Substitutions in a minibinder for an AsnC/Lrp ligand binding domain

The starting design is a helical minibinder of 73 residues, and the prediction cannot settle where it sits on its target, the transcription regulator AsnC/Lrp ligand binding domain-containing protein.

Starting design: MSRREVLENFRRIFNFLAKLADFDPSMEERFRRRMREAEEEEDEERFERIVRQFRRFFRTIAKSLGVELPLPD

Target, possibly a single domain of the protein: MTLPKTPPDSRALKRKVSAQILQLPGVSGIGVPKGQLTVYLEADSDDIRNRVREVLKTVSPETDVVFLVTGKFAKQDPD

All structures and effects on binding here are a computer model's best guesses, and none has been measured. Each trial makes substitutions in the working design, meaning the best binder so far.

1. Q: What comes of D24->W in a binder loop and F57->T in helix 3, where neither original residue has reliable contacts? A: Predicted binding is weaker, so the starting design stays. The variant cannot be placed with confidence either, leaving no contacts to explain the drop.

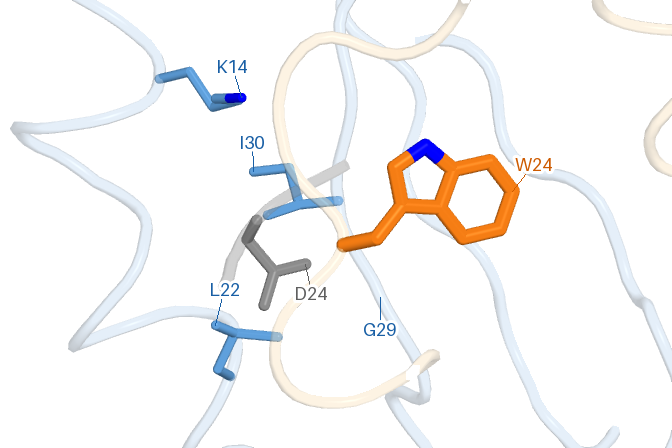
D24->W is shown with the old side chain in gray, the new one in orange, and target K14, L22, G29 and I30 in blue. Here and below, any dashes link polar atoms that lie close in one sampled model; a bond that most other predictions lack is treated as absent in the text.

2. Q: With the binder's position still uncertain, how do S26->I and R34->M in helix 2 fare alongside T60->H in helix 3? A: The variant scores below the working design and is set aside. Its position is also unresolved, and no single substitution can be blamed.

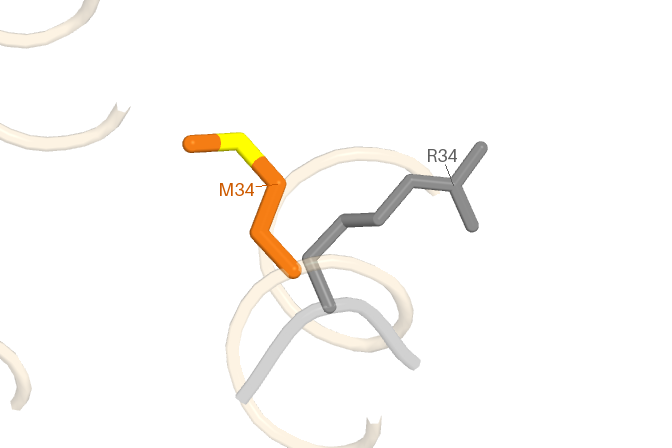
R34->M is shown with the old binder laid onto the new pose and no target residue near enough to draw.

3. Q: What does R56->N do alone, replacing a helix 3 arginine that has no established partner? A: Predicted affinity is about the same, and the substitution is not kept. The shorter, neutral side chain leaves the binding mode undecided.

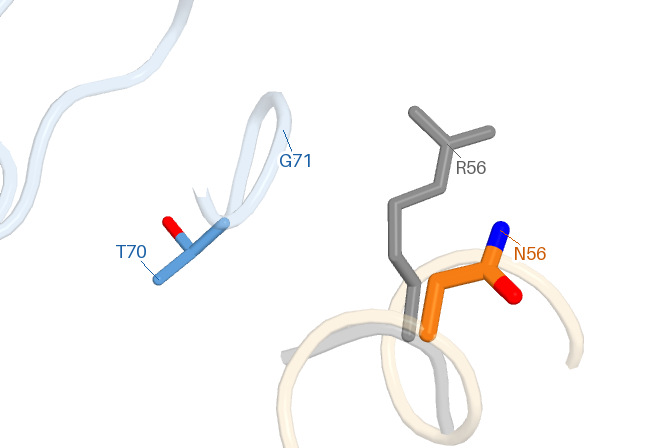
R56->N is shown with target T70 and G71.

4. Q: S64 in helix 3 likewise has no dependable contacts, so what follows from S64->H? A: Computed binding goes up, and this becomes the working design. The binder now has a defined position, with H64 resting against target P33 and L68 and making a backbone hydrogen bond with target K34. The ring probably covers a nonpolar patch that serine is too small to reach.

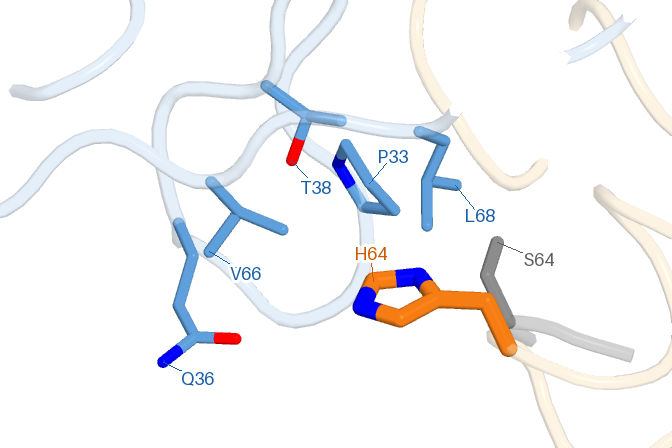
S64->H is shown with target P33, Q36, T38, V66 and L68.

5. Q: Binder A21 in helix 1 touches target P33 and shares a backbone hydrogen bond with target V32, while loop residue D22 forms salt bridges with target R11 and K14. What about A21->K with D22->N? A: Predicted affinity is far lower, and both are discarded. The binder loses its defined position. Adding a positive charge and removing a negative one near a basic patch is a plausible cause, as is crowding at position 21.

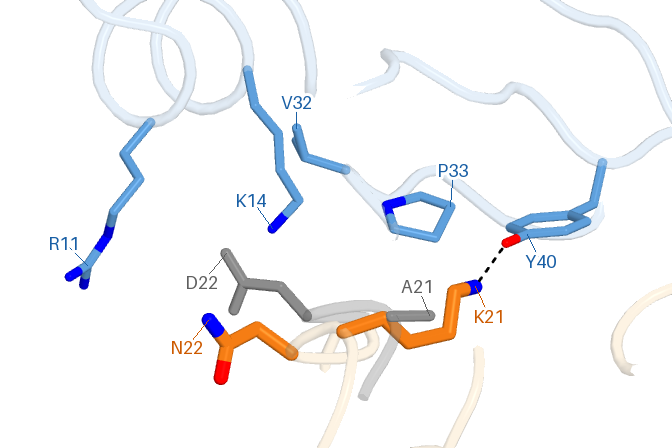
A21->K and D22->N are shown with target R11, K14, V32, P33 and Y40.

6. Q: Binder R34 lies against target F73 and A74 and hydrogen bonds to the F73 backbone, while binder R56 grazes target V69 and T70. How does R34->Y with R56->N compare? A: Predicted binding is stronger, and both carry forward. Y34 contacts target F73, A74 and K75, and N56 hydrogen bonds to the target T70 backbone. Among other shifts, binder F14 reaches target F73 and binder D24 bonds to target S18. R56->N made little difference in trial 3, but that design lacked H64, so the credit cannot be divided.

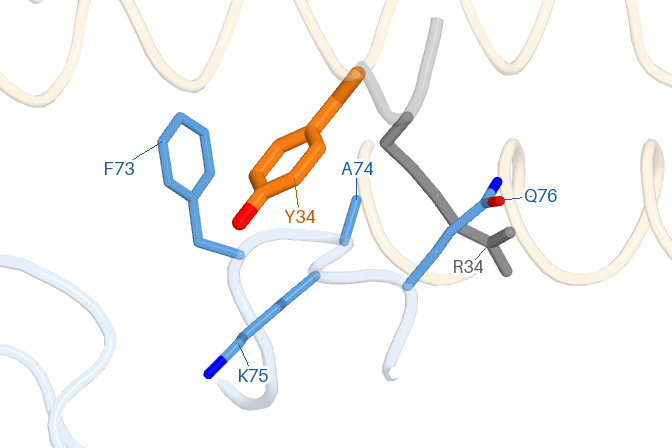
R34->Y is shown with target F73, A74, K75 and Q76.

7. Q: What is the effect of M27->R in helix 2, where the methionine lies over target G29 and I30? A: Computed binding goes down sharply, so M27 stays. The variant has no reliable placement. This stretch of target strand probably suits a flexible nonpolar side chain and offers little to offset a buried charge.

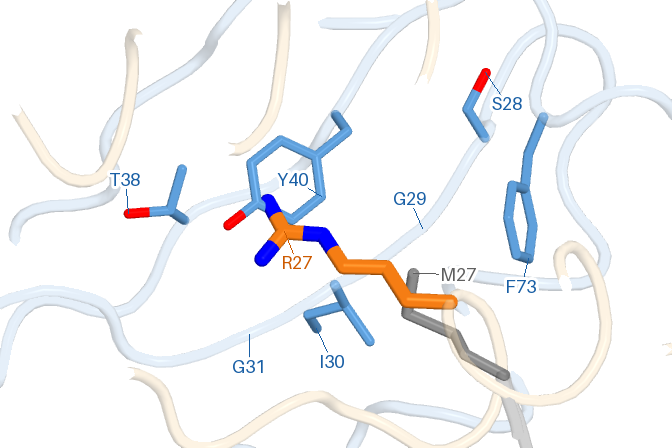
M27->R is laid onto the earlier design's pose, near target G29, I30, Y40 and F73.

8. Q: Binder F31 in helix 2 touches target F73. In helix 3, F57 touches target S28, T70 and F73, and L65 touches target P33. What do F31->I, F57->W and L65->E do together? A: The variant scores far below the working design and is dropped. I31 and E65 keep the same partners, but W57 loses target S28 and binder F14 leaves target F73. A poorer fit around F73 may be responsible, or the new charge against proline.

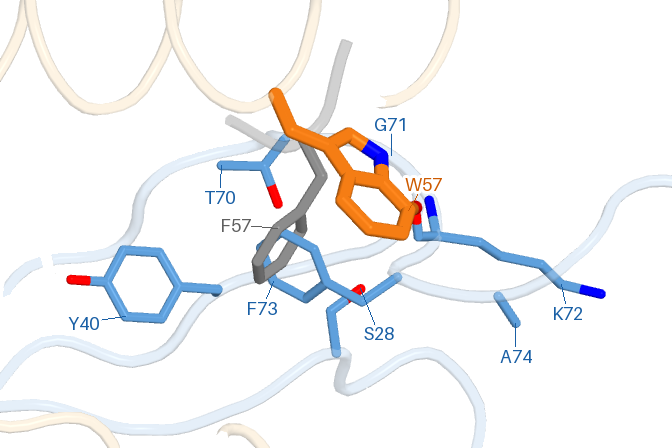
F57->W is shown with target residues including S28, Y40, T70 and F73.

9. Q: Binder E37 in helix 2 has no lasting target contact, whereas F54 in helix 3 meets target F73 and A74. How do E37->R and F54->V fare? A: Predicted binding is much weaker, and neither is kept. The binder's position becomes uncertain. Valine may leave a gap beside target F73, though the charge reversal could also contribute.

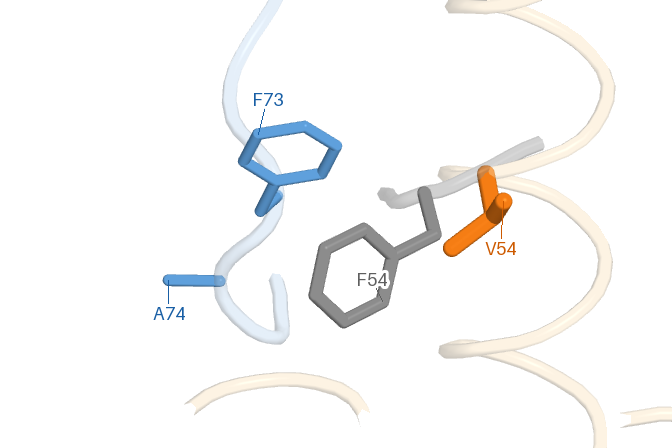
F54->V is shown with target F73 and A74.

10. Q: Binder A21 sits at target V32 and P33, and F57 at target S28, T70 and F73. Binder D24 touches target L22 and hydrogen bonds with target S18 and the I30 backbone. What about A21->S, D24->L and F57->I? A: The set is expected to reduce affinity greatly and is rejected. Those hydrogen bonds disappear, as does the backbone link to target V32, while I57 lies along target T70 through F73. The lost polar anchoring may outweigh the new packing.

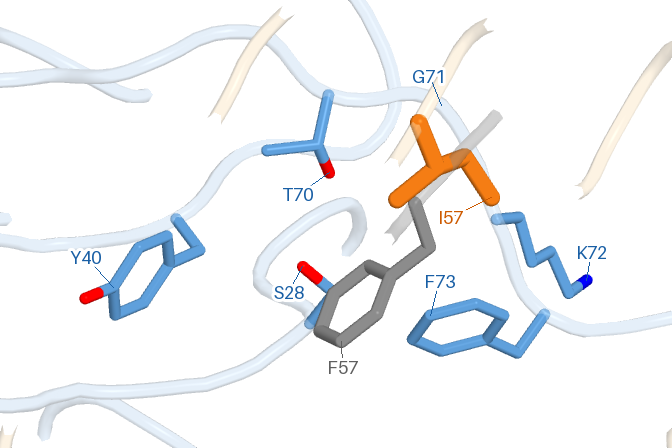
F57->I is shown with target S28, Y40 and T70 through F73.

11. Q: Binder L20 in helix 1 only brushes target P33, and F57 still meets target S28, T70 and F73. What happens with L20->N and F57->L? A: Predicted affinity is far lower, leaving the working design as it is. No clear binding mode emerges. Asparagine could unsettle helix 1, and leucine lacks an aromatic face to offer target F73, but these effects cannot be separated.

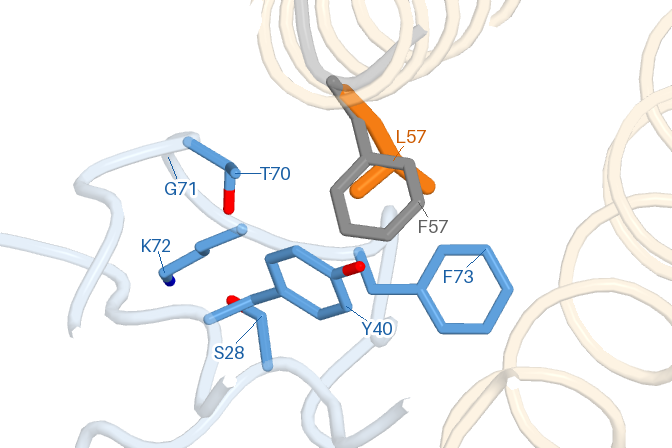
F57->L is laid onto the earlier design's pose, near target S28, Y40, T70 and F73.

12. Q: What does A21->L do by itself, at the alanine that touches target P33 and pairs its backbone with target V32? A: Computed binding goes down steeply, and alanine is retained. The complex no longer takes a dependable shape. Backbone pairing needs the chains close together, and a bulkier side chain probably holds them apart.

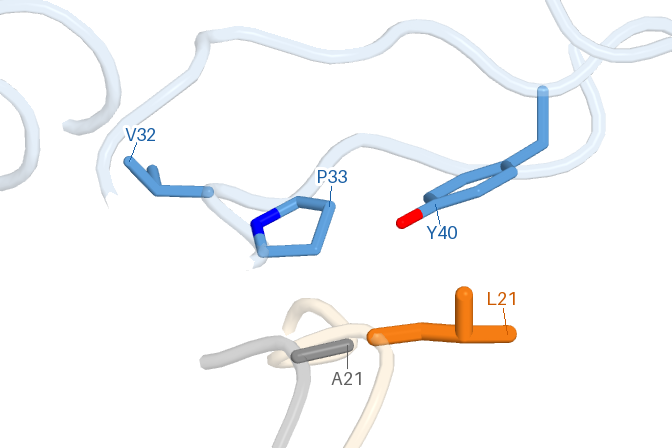
A21->L is shown with target V32, P33 and Y40.

13. Q: Binder N56 hydrogen bonds to the backbone of target T70, so how does N56->L compare? A: Predicted binding is essentially unchanged, and N56 stays. Leucine only skims T70, while binder Q53 gains a hydrogen bond to the target A74 backbone. Either the asparagine's bond is worth little or the new one makes up for it.

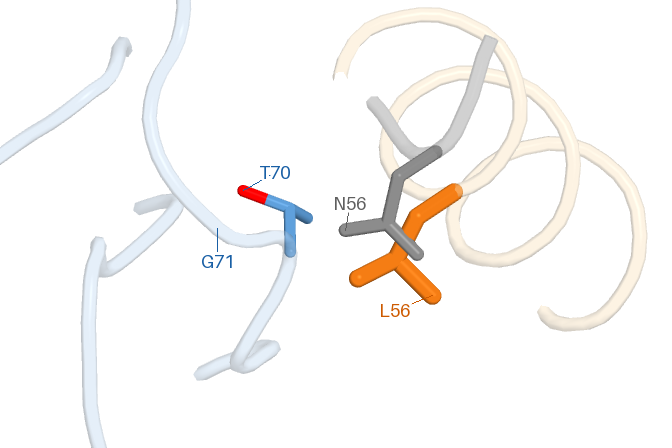
N56->L is shown with target T70 and G71.

14. Q: What comes of I61->V in helix 3, where isoleucine presses against target Y40 and T70? A: It is expected to enhance affinity and joins the working design. V61 keeps Y40 and lets go of T70, and binder Q53 bonds to the target A74 backbone. Trimming a methyl group may let the helix settle more comfortably. The Q53 bond seems an incomplete explanation, since it also appears in trial 13.

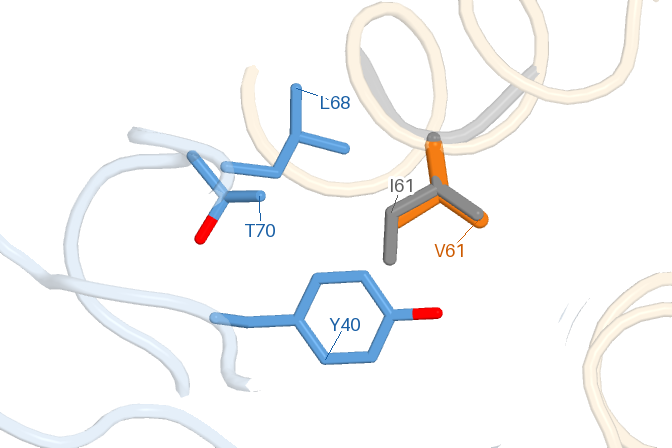
I61->V is shown with target Y40, L68 and T70.

15. Q: Binder N9 and F16 in helix 1 make no consistent target contact, and Y34 lies along target F73, A74 and K75. What about N9->R, F16->L and Y34->R? A: Predicted affinity is higher, and all three carry forward. The restored R34 contacts target A74 and Q76 and hydrogen bonds to the target K75 backbone, as does binder Q53. Binder F58 also reaches target F73. A better hold on this loop is a likely reason, although R9 and L16, still without steady partners, could act indirectly.

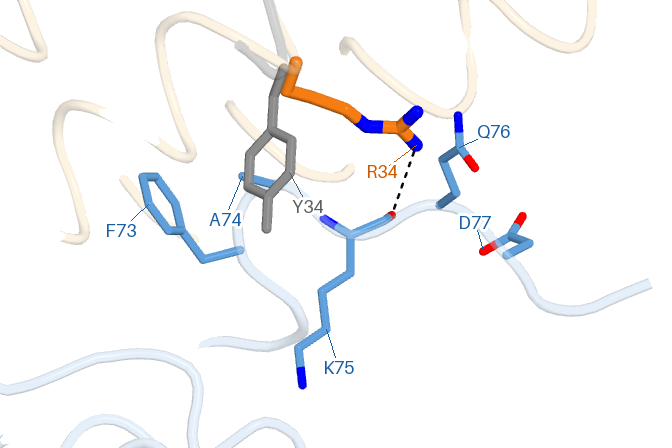
Y34->R is shown with target F73 through D77.

16. Q: How does F31->I fare alone, replacing a ring that rests on target F73? A: It scores far below the working design, so F31 stays. I31 still touches F73, but binder F14 loses that contact, and binder A21 parts from target V32 and P33 and bonds to target Y40 instead. The phenylalanine seems to support the seating of the whole binder, which may also help explain trial 8.

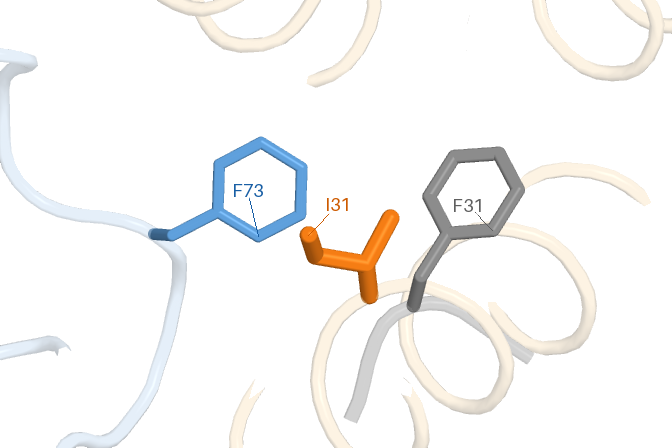
F31->I is shown with target F73, the old binder laid onto the new pose.

17. Q: Binder A21 remains at target V32 and P33, and F57 now touches target S28, Y40, T70 and F73. What do A21->M and F57->L do? A: Predicted binding is much weaker, and the pair is discarded. The binder cannot be reliably positioned. Bulk at position 21 could be enough, as in trial 12, so the cost of L57 itself is unknown.

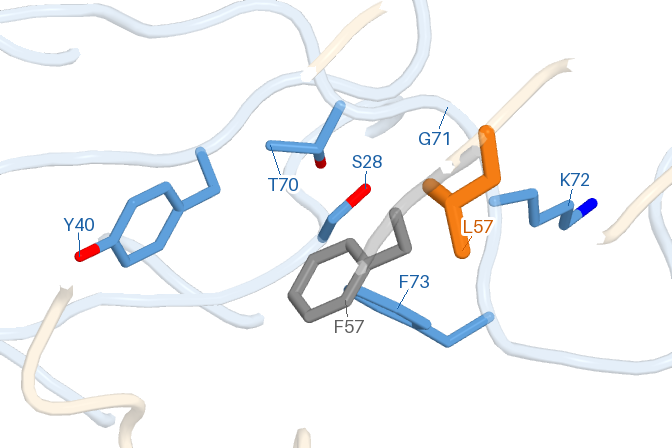
F57->L is shown with target S28, Y40 and T70 through F73.

18. Q: What is the effect of D22->H, where the aspartate forms salt bridges with target R11 and K14 and a backbone hydrogen bond with K14? A: Computed binding goes down, and D22 is retained. H22 touches only target V32, and binder Q53 loses its bond to target K75. A mostly neutral ring presumably cannot replace a carboxylate beside these positive side chains.

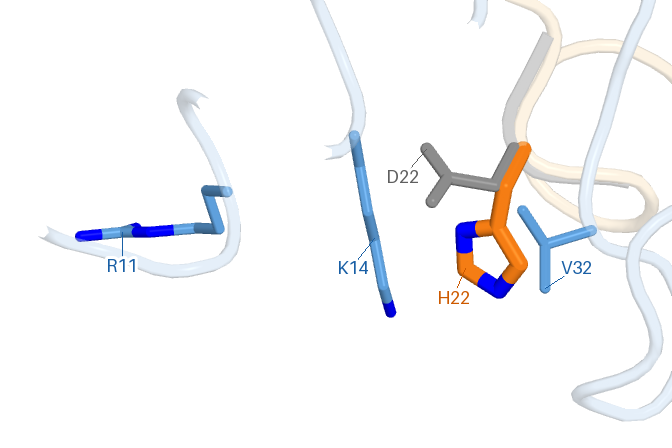
D22->H is shown with target R11, K14 and V32.

The best design overall comes from trial 15, with far higher predicted affinity than the start and a confidently modelled interface. It carries N9->R, F16->L, R56->N, I61->V and S64->H, with position 34 back at its original arginine.

Final design: MSRREVLERFRRIFNLLAKLADFDPSMEERFRRRMREAEEEEDEERFERIVRQFRNFFRTVAKHLGVELPLPD

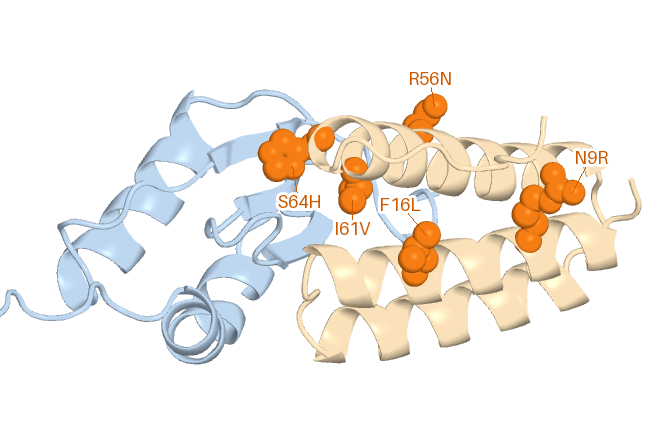
The final complex is shown with the target in pale blue, the binder in pale orange, and side chains that differ from the start as orange spheres.

The predictions favor a binder whose backbone comes close to the target's, with A21 bonding to target V32 and D24 to target I30. Alanine suits position 21, as every variant with something larger scores far below its working design. Aspartate suits position 22, facing target R11 and K14. It also appears to suit position 24, beside target S18, though that site never changes alone.

They also favor a nonpolar, largely aromatic cradle for target F73, built from binder F14, M27, F31, F57 and F58. Single substitutions support M27 and F31, while the case for F57 rests on combined ones. Along helix 3, histidine at 64 suits target P33 and L68, and valine at 61 is preferred to isoleucine beside target Y40. The long polar side chains of binder R34 and Q53 hold the backbone of the target loop beyond F73, and position 56 appears tolerant.

By these predictions, the things to avoid are bulk at binder position 21, loss of the negative charge at 22, arginine at 27, and replacing the phenylalanines that surround target F73.